# Shaping a nanobody against a T9SS target domain

The target was a T9SS C-terminal target domain-containing protein from Ignavibacteriales; the sequence used may represent a single domain of it.

Target sequence: MRMDGNIMSIWTALIDDSQLATGIEQEQHVPSEFRLYQNYPNPFNPETTISYDLKEPAHIQLKVYNVLGLEIATLVDESKQPGNYKVTVNARHLERSREMASGVYVYRLTTGKSEAVCKMVYLK

Starting nanobody (VHH, 116 residues): QVQLVESGGGLVRTGGSLRLSCAASGSSELMFLAKWYRQAPGLQREWIATIFFNGPAFYASSVEGRFTGSRENEETVYLYLNNLEPEDTAVYYCEVWFGDFGAFYWGQGTQVTVSS

A model of the two together, with the target as the first chain:
Amino acid sequence: MRMDGNIMSIWTALIDDSQLATGIEQEQHVPSEFRLYQNYPNPFNPETTISYDLKEPAHIQLKVYNVLGLEIATLVDESKQPGNYKVTVNARHLERSREMASGVYVYRLTTGKSEAVCKMVYLK
Amino acid sequence: QVQLVESGGGLVRTGGSLRLSCAASGSSELMFLAKWYRQAPGLQREWIATIFFNGPAFYASSVEGRFTGSRENEETVYLYLNNLEPEDTAVYYCEVWFGDFGAFYWGQGTQVTVSS
């Protein structure tokens, strides 16, 4: 929070790159951990929502695979800041939707140094 | 009931190599992926590899090019550790996913110590 009047100068000096952790951290909801949540609904047909948390800036990939490791879709492939994220997935609109039978699928979130995987059940 | 046993750890000098193994028993389901983690003293557990049994393998950037995972039979997953450095010192764990269960199992870990 910036103060009005003469106090604003002190607050501005505290918000330099080495000081961002004091004021802004209290106002930002930066997750404390890298986390991938179970999709909802599960099982799903044809839509589900996948949620994840990033604790630090990263280029992320969120991809869907079948149980044989065949890549079915890329849901996210971009650089993101720390935060809480959601992506809505419609199985009928994915790159390889014609190859999706009912069954178990894996979605994988990676940053290169971190990884999380979950399973989801598609009922076509 | 599934039992996982990690083995192959030990003391090795910098630049050395080890082969870790993760043996699963007690399941009638096939493994479809395995994950390797490590935990150094005072640090949080770190993901290092994911191996789909009939598909690709993925590695954390900290070990890519030096570590290689493989499956040589239906009950055992290996992790080959090459060009080891002191920073690789940790307890190494495997986690295995089976068939349609989606079940996860953890072993007790195997200690790797890399000396200067």

The site comprised strand residues Tyr65, Val104, Val106, Arg108, Thr110 and Glu115 through Lys119, plus loop residues Asn66 through Gly69 and Gly112 through Ser114. Numbering ran sequentially along each chain, without an antibody scheme. All structures and binding effects were model predictions, and experiments might show otherwise.

In the starting complex, binder Phe32 lay against target Val67 and Val106. Target Glu115 formed a salt bridge with binder Lys35 and hydrogen bonds with Trp47 and Thr50. CDR2 covered target Tyr65, Gly69 and Arg108, while CDR3 met Val117 through Lys119.

A script chose the substitutions. Each design was built on, and compared with, the best so far, called the incumbent. Substitutions always refer to the binder.

## CDR2 and its surroundings

Design 1, Phe53Gly + Phe104Ser, left predicted binding essentially unchanged. Neither CDR2 position 53 nor CDR3 position 104 had a persistent target contact before or after, which probably explains why both rings could go. Binder Trp97 gained a contact with target Lys119, but the starting sequence remained the incumbent.

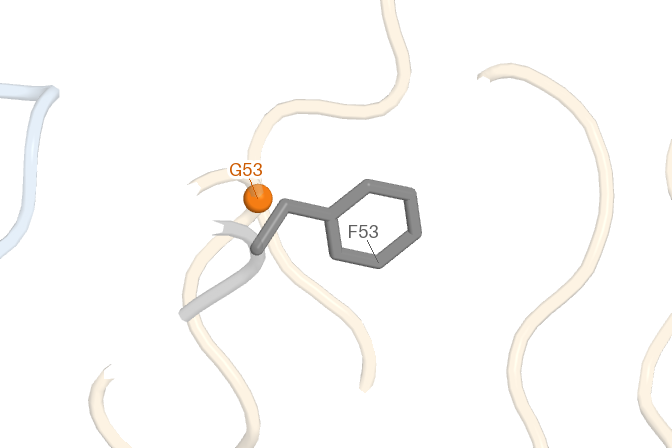
Phe53Gly, with no target residue near enough to draw; close-ups show old side chains in gray, new ones in orange and target residues in blue. The close-ups each come from a single predicted structure, whose polar contacts are dashed; only those that persist from model to model count as bonds in the text.

Design 2, Phe52Ile + Phe58Thr, was disfavored by the calculation. Both CDR2 rings had rested against target Tyr65, with Phe52 also reaching Gly69 and Phe58 reaching Arg108. The variant could not be placed reliably. Shrinking both residues may have left Tyr65 poorly covered.

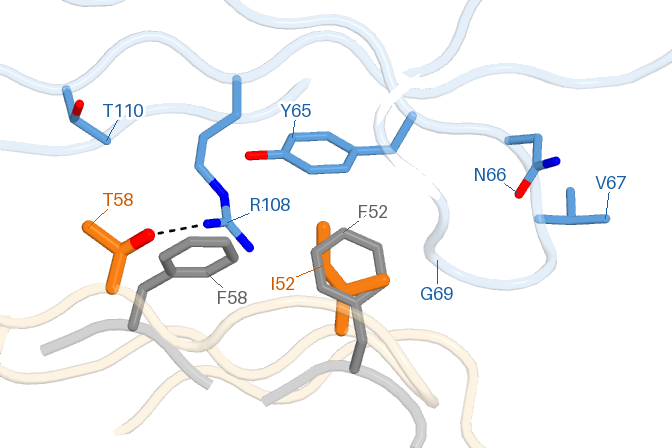
Phe52Ile + Phe58Thr beside target Tyr65, Gly69 and Arg108.

In design 3, Phe52Ile + Phe98Leu was predicted to diminish binding sharply. Phe98, in CDR3, had no lasting target contact, so only position 52 had been directly involved. That did not establish blame, since a residue can also support its own loop, and the new binding geometry was uncertain.

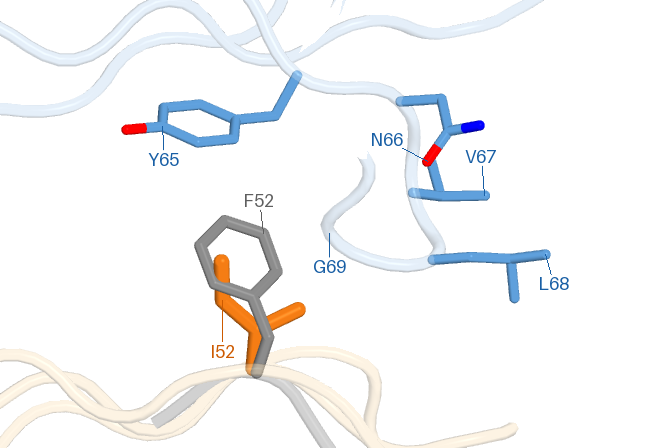
Phe52Ile laid onto the earlier pose, near target Tyr65, Val67 and Gly69.

The calculation strongly disfavored design 4, Phe52Leu + Gly55Ala, and found no dependable arrangement for it. Gly55 had only grazed target Leu68. Glycine can adopt backbone angles that alanine resists, so the CDR2 turn may have been strained while the contact with target Tyr65 was also changing.

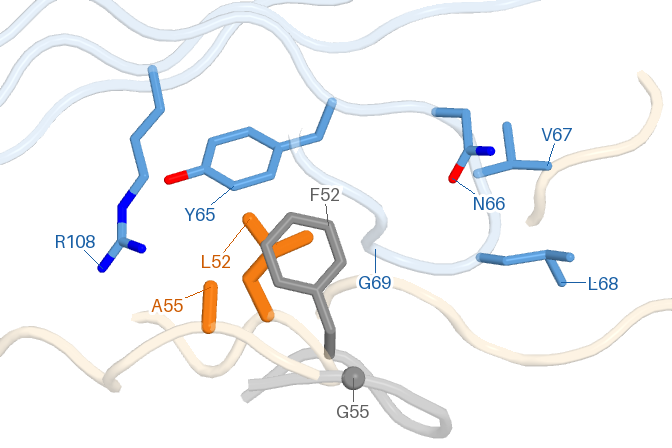
Phe52Leu + Gly55Ala near target Tyr65, Leu68 and Gly69.

Design 5, Phe52Met + Trp97Leu, was predicted to diminish binding. It altered two hydrophobic contacts together: Phe52 against target Tyr65 and Gly69, and CDR3 Trp97 against target Val117 and Cys118. Both replacements were nonpolar, but without a trustworthy complex their fit could not be judged.

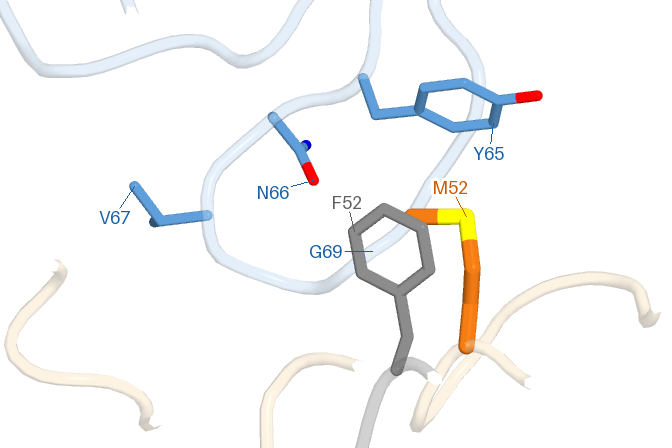
Phe52Met beside target Tyr65, Val67 and Gly69.

Gly55Val + Trp97Ser, design 6, was heavily disfavored by the calculation, and its placement was unresolved. Small, polar serine would cover little of target Val117 and Cys118, while beta-branched valine could distort the CDR2 turn near target Leu68. Either might have been costly.

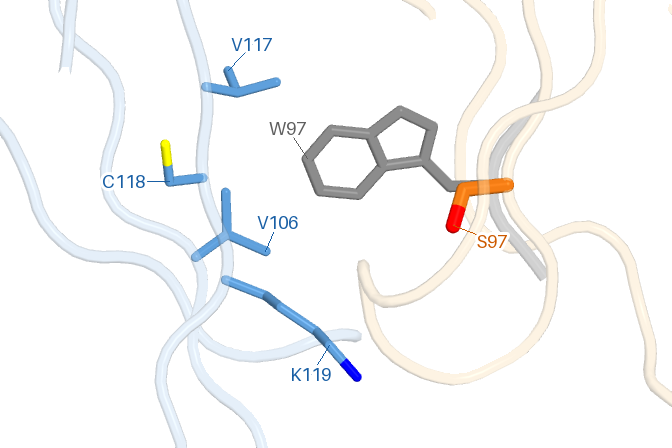
Trp97Ser laid onto the earlier pose, with target Val106, Val117, Cys118 and Lys119.

Design 7 combined Asn54His + Phe58Tyr and was predicted to diminish binding. His54 skimmed target Leu68 as asparagine had, and Tyr58 kept the contacts with target Tyr65 and Arg108. The contacts therefore did not explain the loss.

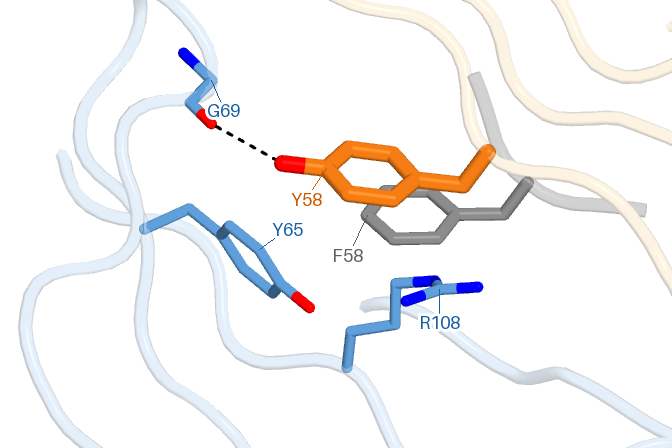
Phe58Tyr with target Tyr65, Gly69 and Arg108.

For design 8, Phe52Pro + Tyr59Trp, the predicted loss of binding was large. Tyr59 had only a marginal contact with target Gly112, and no reliable complex emerged for the variant. Proline removes a backbone hydrogen-bond donor and restricts the chain, so it may have reshaped CDR2 as well as uncovering target Tyr65.

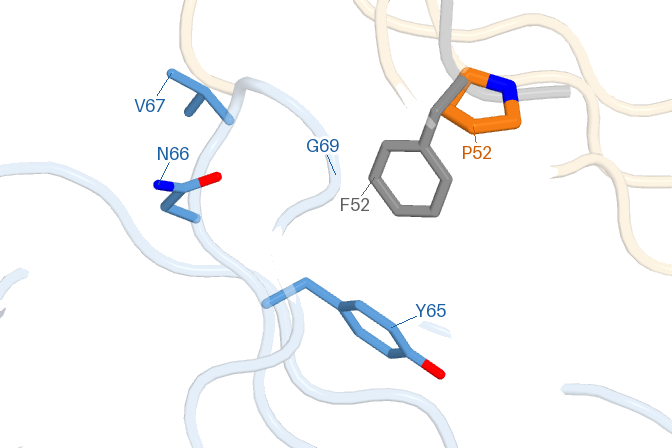
Phe52Pro laid onto the earlier pose, near target Tyr65, Val67 and Gly69.

The calculation disfavored design 9, Thr50Ala + Phe58Arg, leaving its orientation in doubt. Alanine lacked the hydroxyl with which Thr50 could hydrogen-bond to target Glu115. Arginine put a positive charge where Phe58 had met target Tyr65 and Arg108, so repulsion from the latter was another plausible cost.

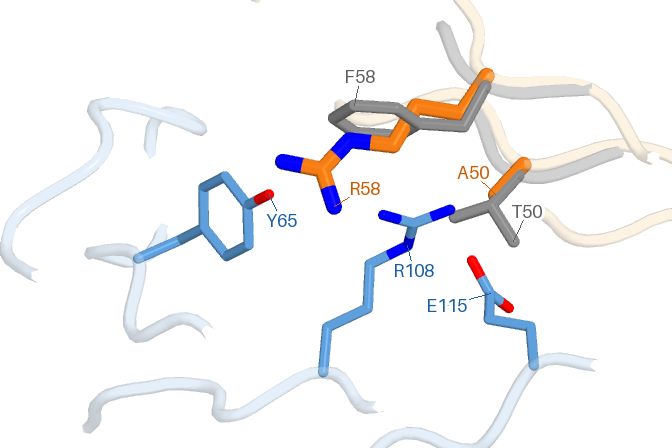
Thr50Ala + Phe58Arg laid onto the earlier pose, with target Tyr65, Arg108 and Glu115.

Design 10, Phe52Thr + Pro56Leu, was predicted to diminish binding greatly. Both original residues had touched target Gly69, and the variant had no well-defined position. Threonine offered less nonpolar surface to target Tyr65, and losing proline may have loosened CDR2.

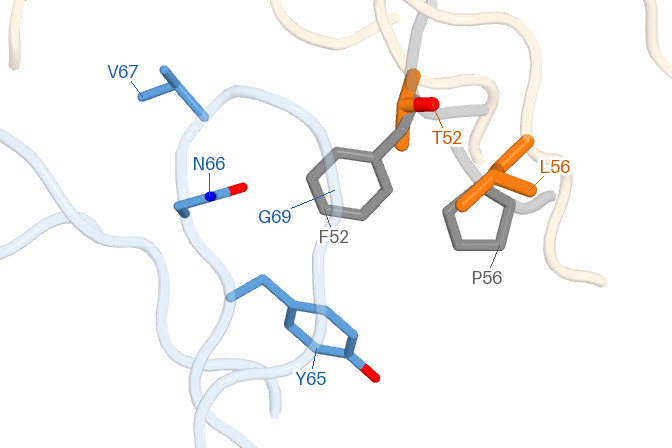
Phe52Thr + Pro56Leu laid onto the earlier pose, near target Tyr65, Val67 and Gly69.

## The interface near target Lys119 and Gly69

Design 11, Trp97Asp + Phe101Gln, was strongly disfavored by the calculation and yielded no credible complex. Aspartate brought a charge to the nonpolar contact with target Val117 and Cys118, where shedding water would probably be expensive. CDR3 Phe101 had hydrogen-bonded to target Lys119 through backbone, an interaction glutamine could in principle retain.

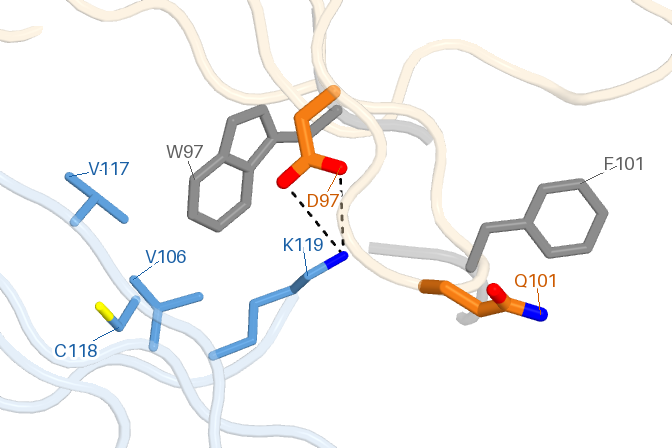
Trp97Asp + Phe101Gln with target Val106, Val117, Cys118 and Lys119.

With Phe52Ile + Phe101Ser, design 12 was predicted to diminish binding severely. It was unclear how the variant sat, and thus whether the contacts with target Tyr65, Gly69 and Lys119 survived. The Phe101 ring may have helped organize CDR3, although this pair could not isolate its role.

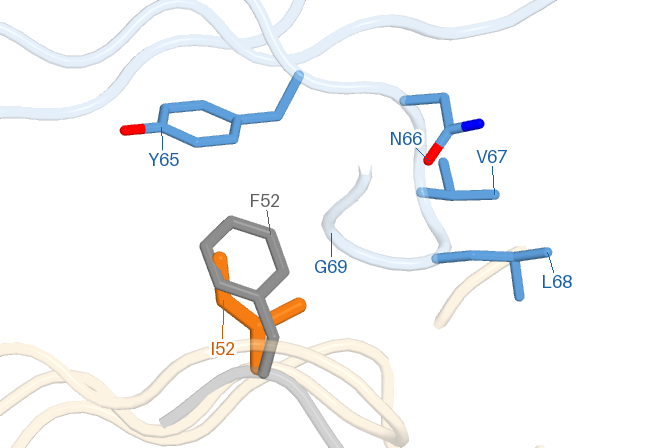
Phe52Ile laid onto the earlier pose, beside target Tyr65, Leu68 and Gly69.

Gly55Tyr + Pro56His, design 13, was disfavored by the calculation. His56 hydrogen-bonded to the backbone of target Gly69, where proline had simply rested. However, Tyr55 lost glycine's light touch on target Leu68, and binder Trp97 lost contact with target Cys118. The new hydrogen bond apparently did not compensate for the disturbance.

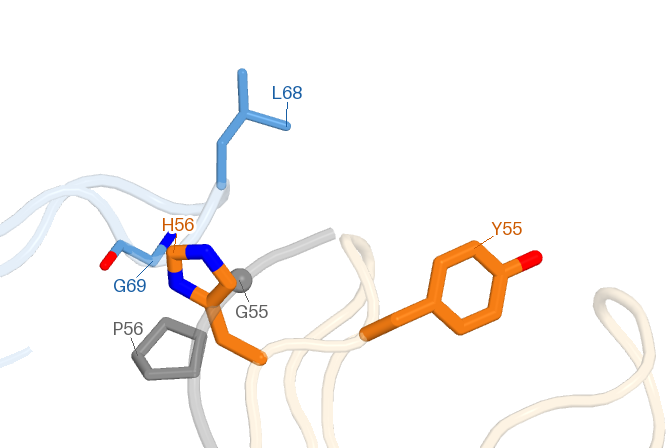
Gly55Tyr + Pro56His near target Leu68 and Gly69.

## The three loops around target Val106

Design 14, Phe32Leu + Trp97Met, was predicted to boost binding and became the incumbent. CDR1 Leu32 kept the contact with target Val67 but lost Val106. Met97 retained target Val117 and Cys118 and added Lys119, while binder Phe98 gained a backbone hydrogen bond to Lys119. Slimmer hydrophobic residues may have let CDR3 settle against the strand, though neither substitution could be credited alone.

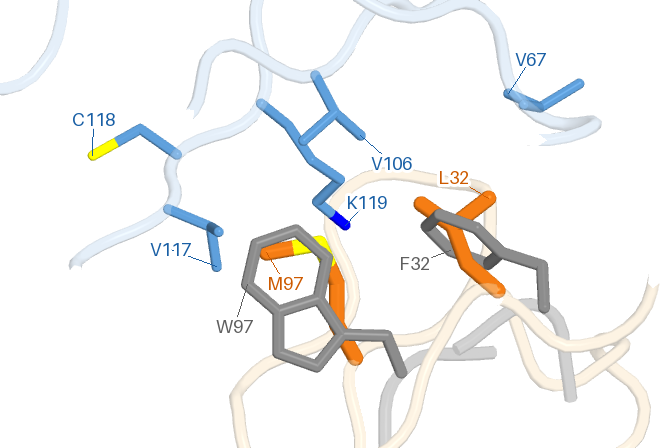
Phe32Leu + Trp97Met with target Val67, Val106, Val117, Cys118 and Lys119.

The calculation heavily disfavored design 15, Phe52Ile + Phe101Glu. In the new incumbent, Phe52 touched target Val106 as well as Tyr65 and Gly69, and Phe101 kept its backbone hydrogen bond to target Lys119. The variant could not be positioned with certainty, so nothing showed that glutamate had found the nearby lysine's charge.

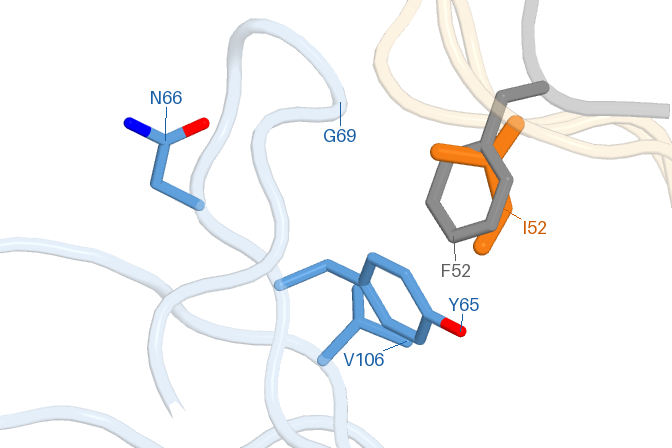
Phe52Ile with target Tyr65, Gly69 and Val106.

Design 16, Phe53Gly + Gly99Leu, was favored by the calculation, and both substitutions were carried forward. Position 53 still made no sustained contact. In CDR3, Gly99 had only brushed target Val104 and Lys119, whereas Leu99 nestled against Val104 and formed a backbone hydrogen bond to Lys119. Because Phe53Gly had been part of a neutral pair in design 1, leucine covering exposed nonpolar surface was the likelier source of the gain.

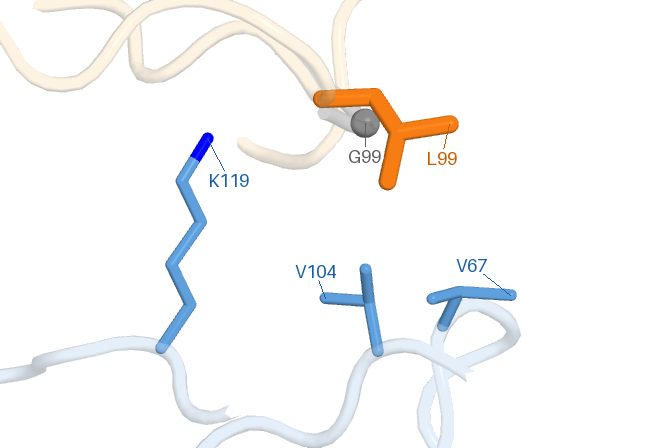
Gly99Leu near target Val67, Val104 and Lys119.

In design 17, Leu33Val + Phe52Ile was predicted to boost binding, making this the incumbent. CDR1 Val33 kept leucine's contact with target Val117 and added Val106, while Ile52 preserved those with Tyr65, Gly69 and Val106. Binder Asn54 and Gly55 gained backbone-to-backbone hydrogen bonds with target Leu68, although Pro56 lost target Gly69 and Met97 lost Val117.

The smaller side chains may have allowed CDR2 to seat more closely. Phe52Ile had appeared in four disfavored designs, so its effect evidently depended on its partners or on the background. Those earlier losses had not shown that position 52 needed a ring.

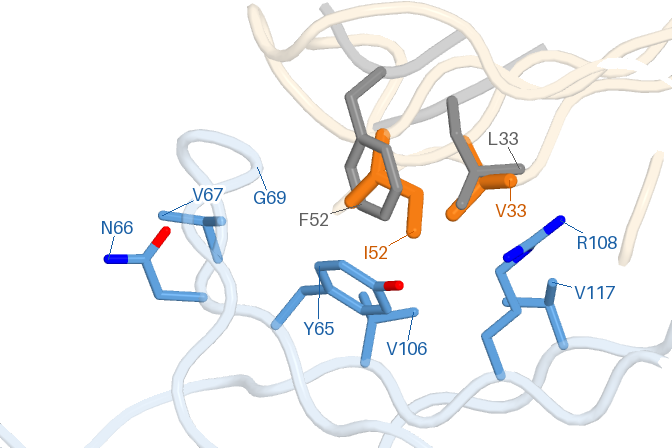
Leu33Val + Phe52Ile with target Tyr65, Gly69, Val106 and Val117.

Design 18, Ile52Tyr + Phe58Met, was predicted to diminish binding markedly. Tyr52 kept target Tyr65 but exchanged Gly69 and Val106 for Arg108, and Met58 touched only Arg108, losing Tyr65. The hydrogen bond between binder Gly55 and target Leu68 also disappeared. The bulkier residue at 52 may have displaced CDR2 while methionine replaced the ring at 58 poorly.

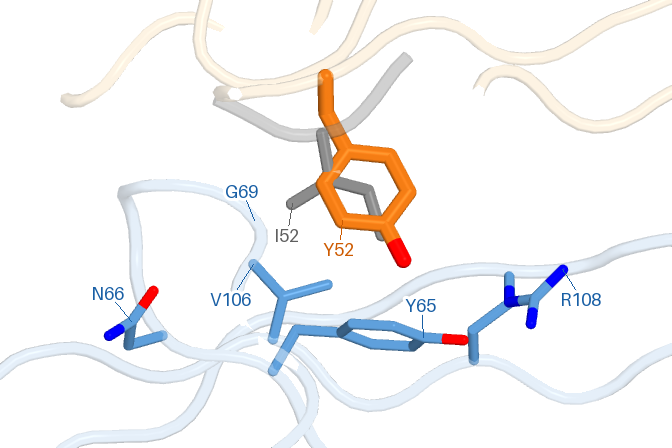
Ile52Tyr with target Tyr65, Gly69, Val106 and Arg108.

Val33Glu + Phe101Ile, design 19, was strongly disfavored by the calculation. Glu33 still touched target Val117, but lost Val106 and placed a negative charge close to target Glu115. Ile101 retained the backbone hydrogen bond to target Lys119. Repulsion and lost hydrophobic contact at position 33 offered the clearest explanation, though a cost at 101 could not be excluded.

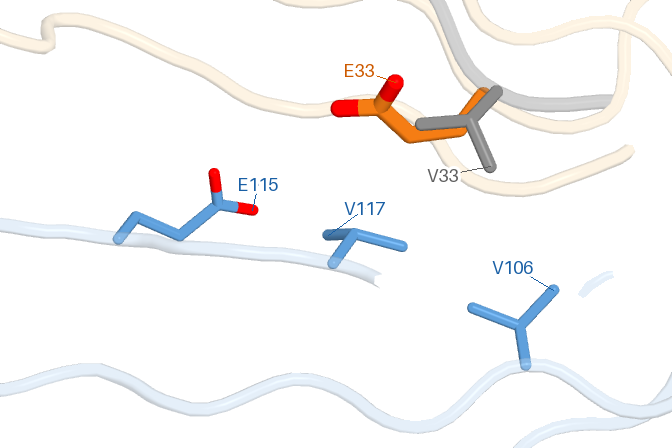
Val33Glu near target Val106, Glu115 and Val117.

## The assembled interface

Design 17 was the best overall, with a confidently modelled interface and a large predicted gain over the start. It carried Phe32Leu + Leu33Val + Phe52Ile + Phe53Gly + Trp97Met + Gly99Leu.

Final nanobody: QVQLVESGGGLVRTGGSLRLSCAASGSSELMLVAKWYRQAPGLQREWIATIIGNGPAFYASSVEGRFTGSRENEETVYLYLNNLEPEDTAVYYCEVMFLDFGAFYWGQGTQVTVSS

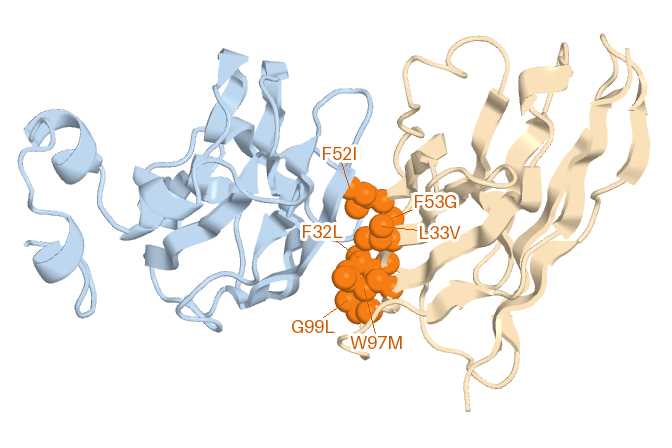
The final complex, with the target pale blue, the binder pale orange and side chains differing from the start as orange spheres.

## What this target wants from a binder

The predictions favored moderately sized nonpolar side chains across the hydrophobic surface. Binder Leu32 covered target Val67, Val106 and Lys119; Val33 covered Val106 and Val117; and Ile52 met Tyr65, Gly69 and Val106. In CDR3, Met97 lay against target Cys118 and Lys119, and Leu99 against Val104. These substitutions arrived in pairs, so they were best supported as a set.

Polar contacts surrounded this surface. Target Glu115 was served by a positive charge at binder Lys35 and hydrogen-bond donors at Trp47 and Thr50. Backbone hydrogen bonds joined binder Asn54 and Gly55 to target Leu68, Ser61 to Gly112, and Phe98, Leu99 and Phe101 to Lys119.

The predictions also favored keeping Gly55 in the CDR2 turn, Phe58 against target Tyr65 and Arg108, and Phe101 in CDR3, although none was varied alone. They argued for avoiding an acid at binder position 33, a positive charge at 58, small polar or acidic residues at 97, and proline, threonine or tyrosine at 52.